Target, a phytanoyl-CoA dioxygenase-like protein from Bilateria (possibly a single domain): MMLTAWIPLINANSVNGCLQVASGGHRKGKTARHTCCAGGTWYVEVDEQTMAADLEVDLERDRVTCEVPYGGVLFMNNAIPHRSLENRSENVRWSLDLRWQRADKPNYFYGLKDSVLLRTAKDKDYQINWDKMANINRNKLEMDKVDEDTTDEFNTEISGPWMKRWEIVHHNRHTDALK

Starting design, a 76-residue minibinder: MKKIKPDDVMEVDEDLLSEFDEDDLQTIAESLAYVLKLVLGLEYKGIVVKRDGEKYLLVPKENDDEEPEVEVRKIN

Modelled complex:
């Protein structure tokens, strides 16, 4: 499993699109079946019937709106169903995601980013080489350019091995870019 | 003197942490405290972990000794 710390950079509340979780949805030790791609995006989704069937979650009982003040942290893992509420405010709600997993497990963020090894029991004197990590061009490692003839612009398409893991039930510009 | 107040800490459900040993939890607490200080300018004093119905406070050590450490204290 992968632990996430969600850290809002402003007070996060139901007006500016804080998170909701299905409390206890991680206790089956698995993720629900996901499909792609929600709302014209590259995000995967779990419908409520699938969530209830796969995780034994009752959203009337288990739904929690997570209002988190500036300086607070919400912890969740990759098995807890969650969503962002709509941001109805005049401001962008910035947040950070920090994630940890065991080094002896597969990378659960397949195809996008390498993890940084923070510690290992195999070497008590292990030290993180931050200079090596800072010099990696992560964009070149994780995504090829789609079209070099027009590439002065930031490419917002997300396609590749991540998206291919999921059943595609909604088609959009991101799914059209798959090969 | 270092006093850790409960209102200066974060609670984490132990179900989320079940795969991590105490050394892993110390590493998580240290990296989180480092990022919060660097990005938000916040001085977090520790993380409360609930395990087996008991609460434990993980505190980064103040001394700049050779190795970063997290002190574990049982709290009620």
């Amino acid at each position: 499993m992968m632990l996430t710390a969600w850290i809002p950079l402003i007070n996060a509340n139901s007006v500016n699109g804080c998170l909701q979780v299905a409390s206890g949805g991680h206790r089956k030790g698995k993720t629900a079946r996901h499909t792609c791609c929600a709302g014209g995006t590259w995000y995967v989704e779990v419908d409520e019937q699938t969530m209830a069937a796969d995780l034994e979650v009752d959203l009337e009982r288990d739904r929690v709106t997570c209002e988190v003040p500036y300086g607070g942290v919400l912890f969740m893992n990759n098995a807890i169903p969650h969503r962002s509420l709509e941001n109805r405010s005049e401001n962008v709600r910035w947040s950070l995601d920090l994630r940890w997993q065991r080094a002896d497990k597969p990378n659960y963020f397949y195809g996008l980013k390498d993890s940084v090894l923070l510690r290992t029991a195999k070497d008590k004197d292990y030290q993180i080489n931050w200079d090596k990590m800072a010099n990696i061009n992560r964009n070149k490692l994780e995504m090829d350019k789609v079209d070099e003839d027009t590439t002065d612009e930031f490419n917002t398409e997300i396609s590749g091995p991540w998206m291919k893991r999921w059943e595609i039930v909604h088609h959009n510009r991101h799914t059209d870019a798959l090969k | 003197m270092k006093k850790i107040k409960p209102d200066d800490v974060m609670e984490v459900d132990e179900d989320l942490l079940s795969e991590f040993d105490e050394d892993d939890l110390q590493t998580i607490a240290e990296s989180l405290a480092y990022v919060l200080k660097l990005v938000l300018g916040l001085e977090y004093k520790g993380i409360v972990v609930k395990r087996d119905g008991e609460k434990y406070l993980l505190v980064p050590k103040e001394n700049d000794d050779e190795e970063p450490e997290v002190e574990v204290r049982k709290i009620n």

The site is a largely hydrophobic surface built from target strand residues such as L3, I7, V73, F75, L98 and W100, bordered by target H26, R27, R102 and R119. The binder covers it with its first strand, an acidic loop and a helix. All structures and binding outcomes here are computed, and none is measured. Each variant is made from the incumbent, the best design so far, and compared with it. Mutations always refer to the binder.

M10Q with S31T leaves computed binding about level, so the starting design stays. On the strand, Q10 keeps methionine's contact with target V73 and adds target F75. In the helix, T31 rests on target W100, which serine only grazes. The added contact brings no evident benefit.

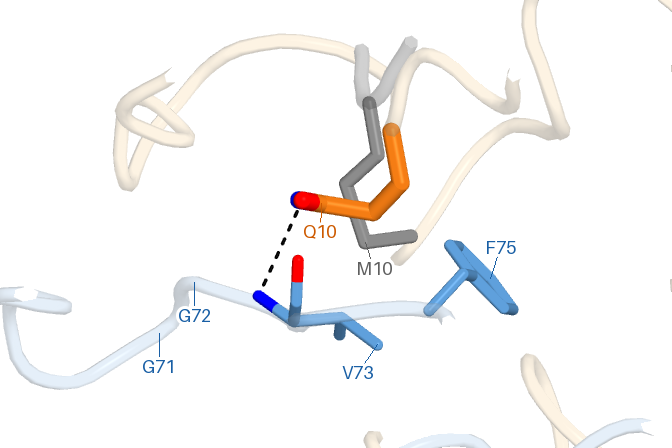
M10Q near target V73 and F75, with the old side chain gray, the new one orange and target residues blue. Each close-up shows one of several predicted models, with close polar atoms joined by dashes; the discussion ignores those that don't recur across predictions.

D21E, D23Y and I28L together cause a large predicted loss. Binder D21 and D23 only brush target R119, whereas helix residue I28 sits against target L3 and W100. The variant cannot be placed reliably on the target, so contacts cannot show which mutation is responsible.

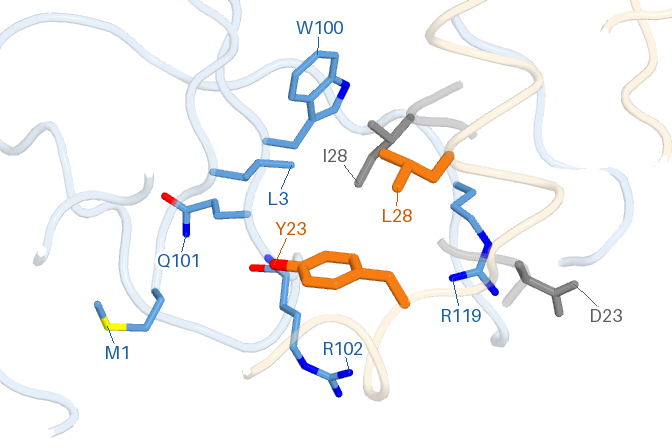
D23Y and I28L laid onto the incumbent's pose, near target L3, W100 and R119.

L16V with L17F is predicted to bind far better and becomes the incumbent. In the loop, V16 keeps target F75 and M76 but gives up N77, while F17 spans target L3 and F75, where leucine reaches only L3. The binder also shifts: its D8 forms a backbone hydrogen bond with target V73, its V9 meets target F75 and its M10 meets target C66, though its L40 stops packing against target Y70. A smaller side chain beside a larger aromatic one may let the binder's strand settle along the target's, but neither mutation is tested alone.

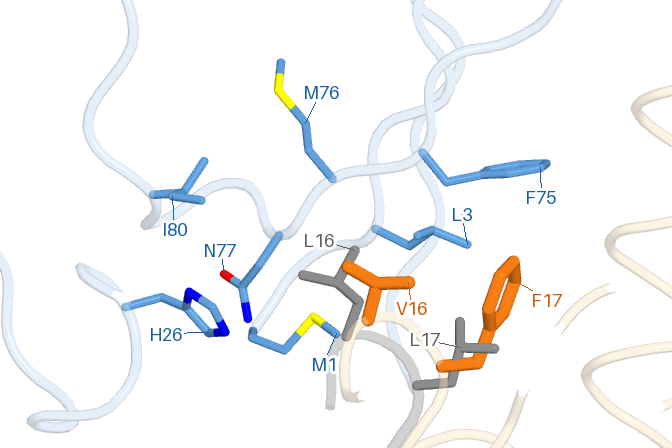
L16V and L17F among target L3, F75, M76 and N77.

Computed binding goes down with K2L, E19Q and S31I. Near the binder's N terminus, L2 makes fuller contact with target Y70 than lysine does. Loop residue Q19 preserves glutamate's contacts with target M1 and R102, and I31 reaches target W130 as well as W100. However, binder E11 loses target F75 and binder V12 loses target L74 and M76, which may outweigh the additions.

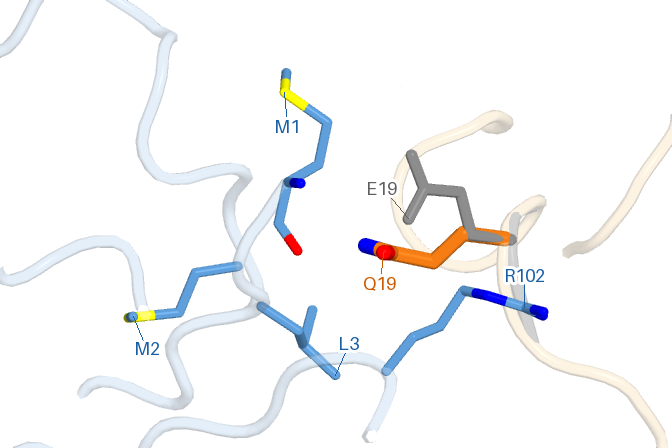
E19Q beside target M1 and R102.

M10H with L40R underperforms badly in silico. In the incumbent, M10 lies against target C66 and L74 and pairs its backbone with target V73 and F75, while helix residue L40 touches target L9 and L96. Neither replacement holds a stable contact, and binder D8 loses its backbone bond too. Polar side chains probably suit these hydrophobic spots poorly, although Q10 is tolerated in the starting design.

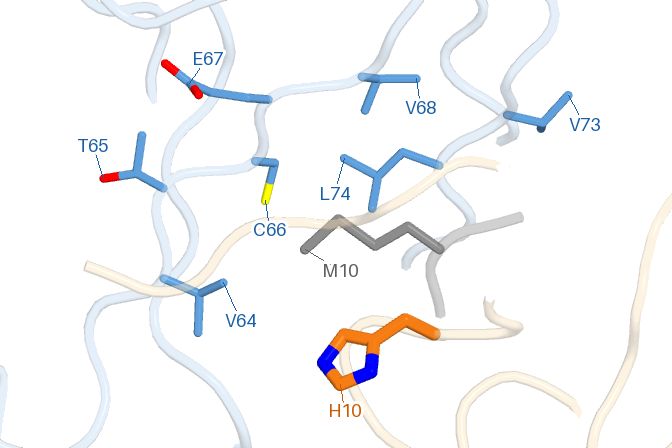
M10H near target C66, V73 and L74.

The variant carrying E19K and L32P is far inferior by the score. Binder E19 hydrogen-bonds to the backbone of target M1, and binder L32 touches target V73. With both replaced, no dependable bound arrangement emerges. Proline may disrupt the helix, and lysine would bring positive charge near target R102.

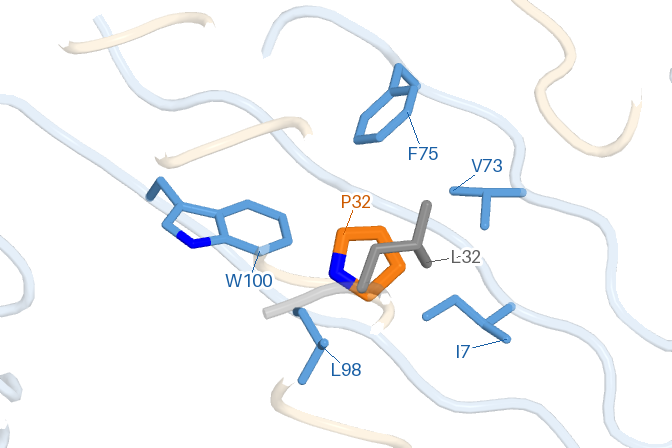
L32P near target V73, F75 and W100.

V16L with V49S is predicted to bind worse. The restored leucine adds target H26 and N77 to valine's contacts, but binder V12 loses target L74. On the second strand, S49 drops valine's faint contact with target F75. The result fits a preference for valine at 16, though serine could also be the cause.

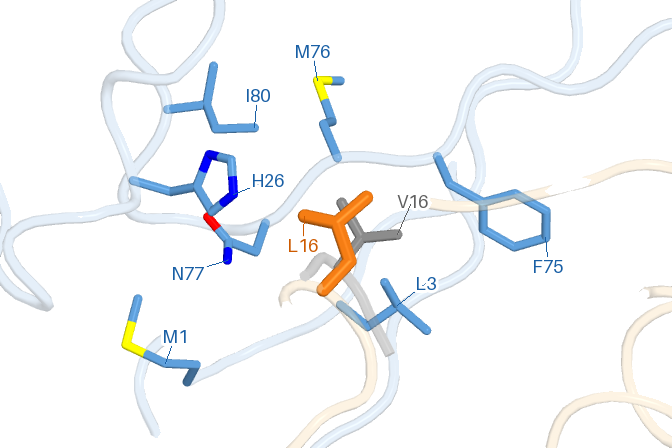
V16L among target H26, F75, M76 and N77.

D15R, E19R and L32A send computed binding sharply down. Loop residue D15 has a hydrogen bond to target H26 and a salt bridge to target R27. The variant's placement is too uncertain to read contacts from. Plausibly the new arginines are repelled by target R27 and R102, while alanine offers less surface to target V73.

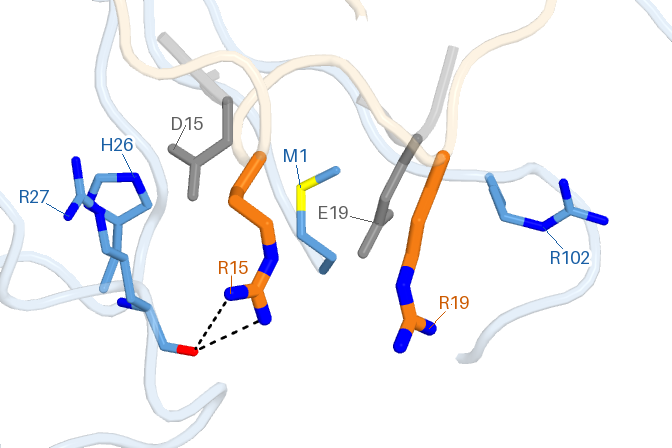
D15R and E19R with target M1, H26, R27 and R102.

E19L with S31P brings a large predicted loss, and the model finds no convincing fit. Leucine's side chain cannot reproduce glutamate's hydrogen bond to target M1, and proline may distort the helix where binder S31 meets target W100. The two effects cannot be separated.

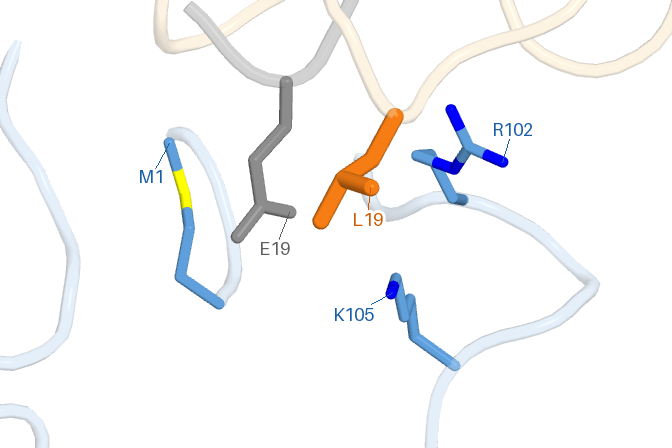
E19L laid onto the incumbent's pose, near target M1, R102 and K105.

E19D with L42F underperforms in silico. D19 retains the charge, the packing against target M1 and the backbone bond to target R102, but loses the hydrogen bond to target M1, presumably because it is shorter. In the loop after the helix, F42 adds target G71 to leucine's contact with target Y70, and binder K2 gains a bond to the backbone of Y70. These additions apparently do not compensate.

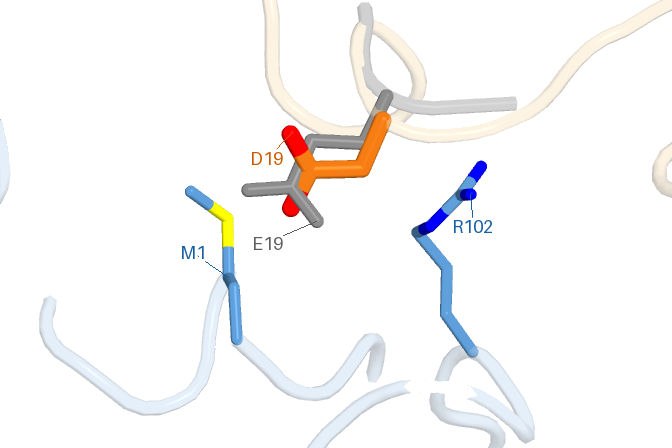
E19D beside target M1 and R102.

With M10L and V16A, computed binding goes down. L10 maintains the backbone pairing but exchanges target C66 and L74 for V68. A16 keeps target M76 and loses F75, while binder V12 loses target M76 and binder F20 loses target R102. Both replacements are hydrophobic, which suggests that size and shape matter here as well.

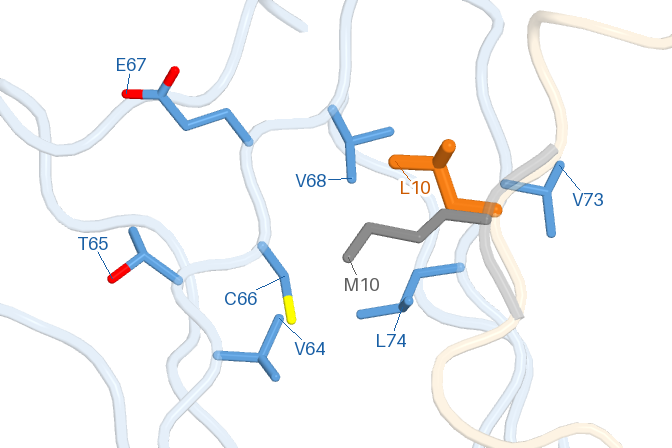
M10L near target C66, V68 and L74.

V12W with L32Q is predicted to bind far worse. Just past the binder's first strand, V12 nestles among target V21, L74, M76 and I80 and bonds backbone to backbone with target F75. Tryptophan merely skims F75, probably because it is too large for that space. Q32 trades target V73 for I7, L98 and W100, placing a polar group on a hydrophobic surface, and binder D13 loses its hold on target S23.

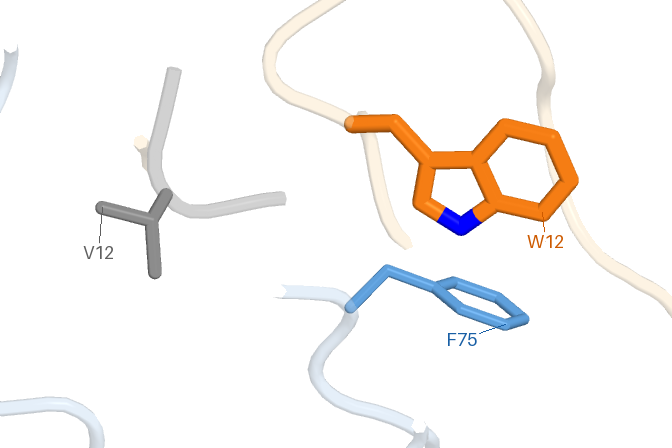
V12W near target F75, with the old binder laid onto the new pose.

A large predicted loss follows D15T with F20L. T15 still hydrogen-bonds to target H26 but cannot form the salt bridge with target R27. Loop residue F20 lies against target L3, Q101 and R102, whereas L20 contacts only target M1. Losing either the charge pair or the broad aromatic contact could account for the drop.

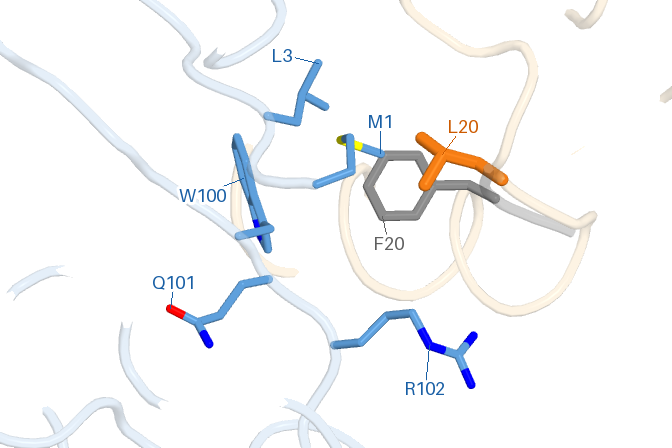
F20L among target M1, L3, Q101 and R102.

F17Y with L36K is inferior by the score. Y17 keeps target L3 but loses F75. In the helix, K36 swaps leucine's contact with target I7 for a hydrogen bond to the backbone of target G71. Binder V12 also loses target L74 and M76. The added polarity seems to cost more in hydrophobic packing than it returns.

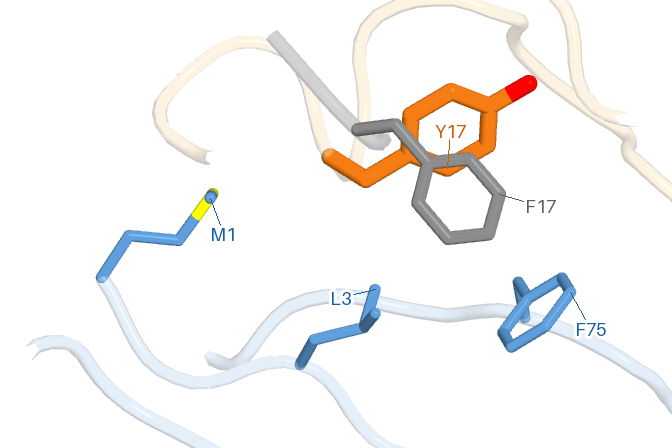
F17Y beside target M1, L3 and F75.

S18D, E43D and Y44F together outperform the incumbent in silico and are carried forward. None of these loop positions has a lasting target contact before or after. Elsewhere, binder T27 gains a hydrogen bond to target R119 and binder E11 loses target F75. The contacts do not clearly explain the gain.

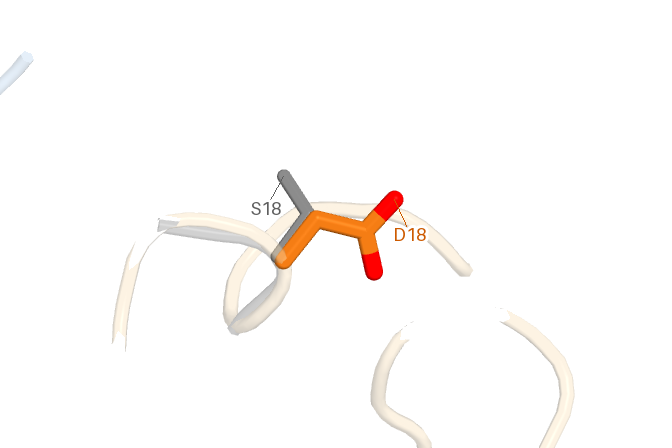
S18D, with no target residue close enough to be drawn.

The best design carries L16V, L17F, S18D, E43D and Y44F. It is predicted to bind far better than the start, with a confidently modelled interface.

Final design: MKKIKPDDVMEVDEDVFDEFDEDDLQTIAESLAYVLKLVLGLDFKGIVVKRDGEKYLLVPKENDDEEPEVEVRKIN

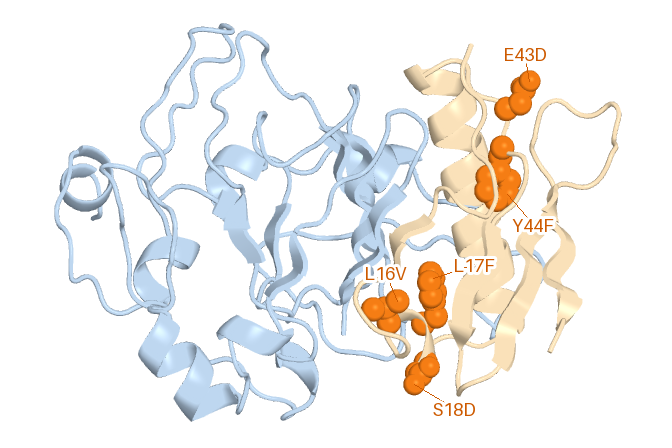
The final complex, with the target pale blue, the binder pale orange and side chains that differ from the start as orange spheres.

The predictions favor a binder whose residues 8 to 12 pair through their backbone with target V73 and F75, with methionine at 10 against target C66 and L74 and a compact valine at 12. In the binder's loop they favor valine at 16 beside phenylalanine at 17, together covering target L3, F75 and M76, and another phenylalanine at 20 against target L3, Q101 and R102. Along the helix, aliphatic side chains at 28, 35, 36, 39 and 40 meet the hydrophobic target surface. Acidic residues match the basic border: binder D13 and D15 pair with target R27, binder D21 and D24 with target R119, and D24 also with target R102. No variant that replaces binder E19 improves computed binding.

The predictions disfavor variants with proline in the helix, great bulk at 12, positive charge at 15, 19, 36 or 40, or a smaller side chain at 20. Because every variant combines mutations, these preferences for individual positions remain inferences.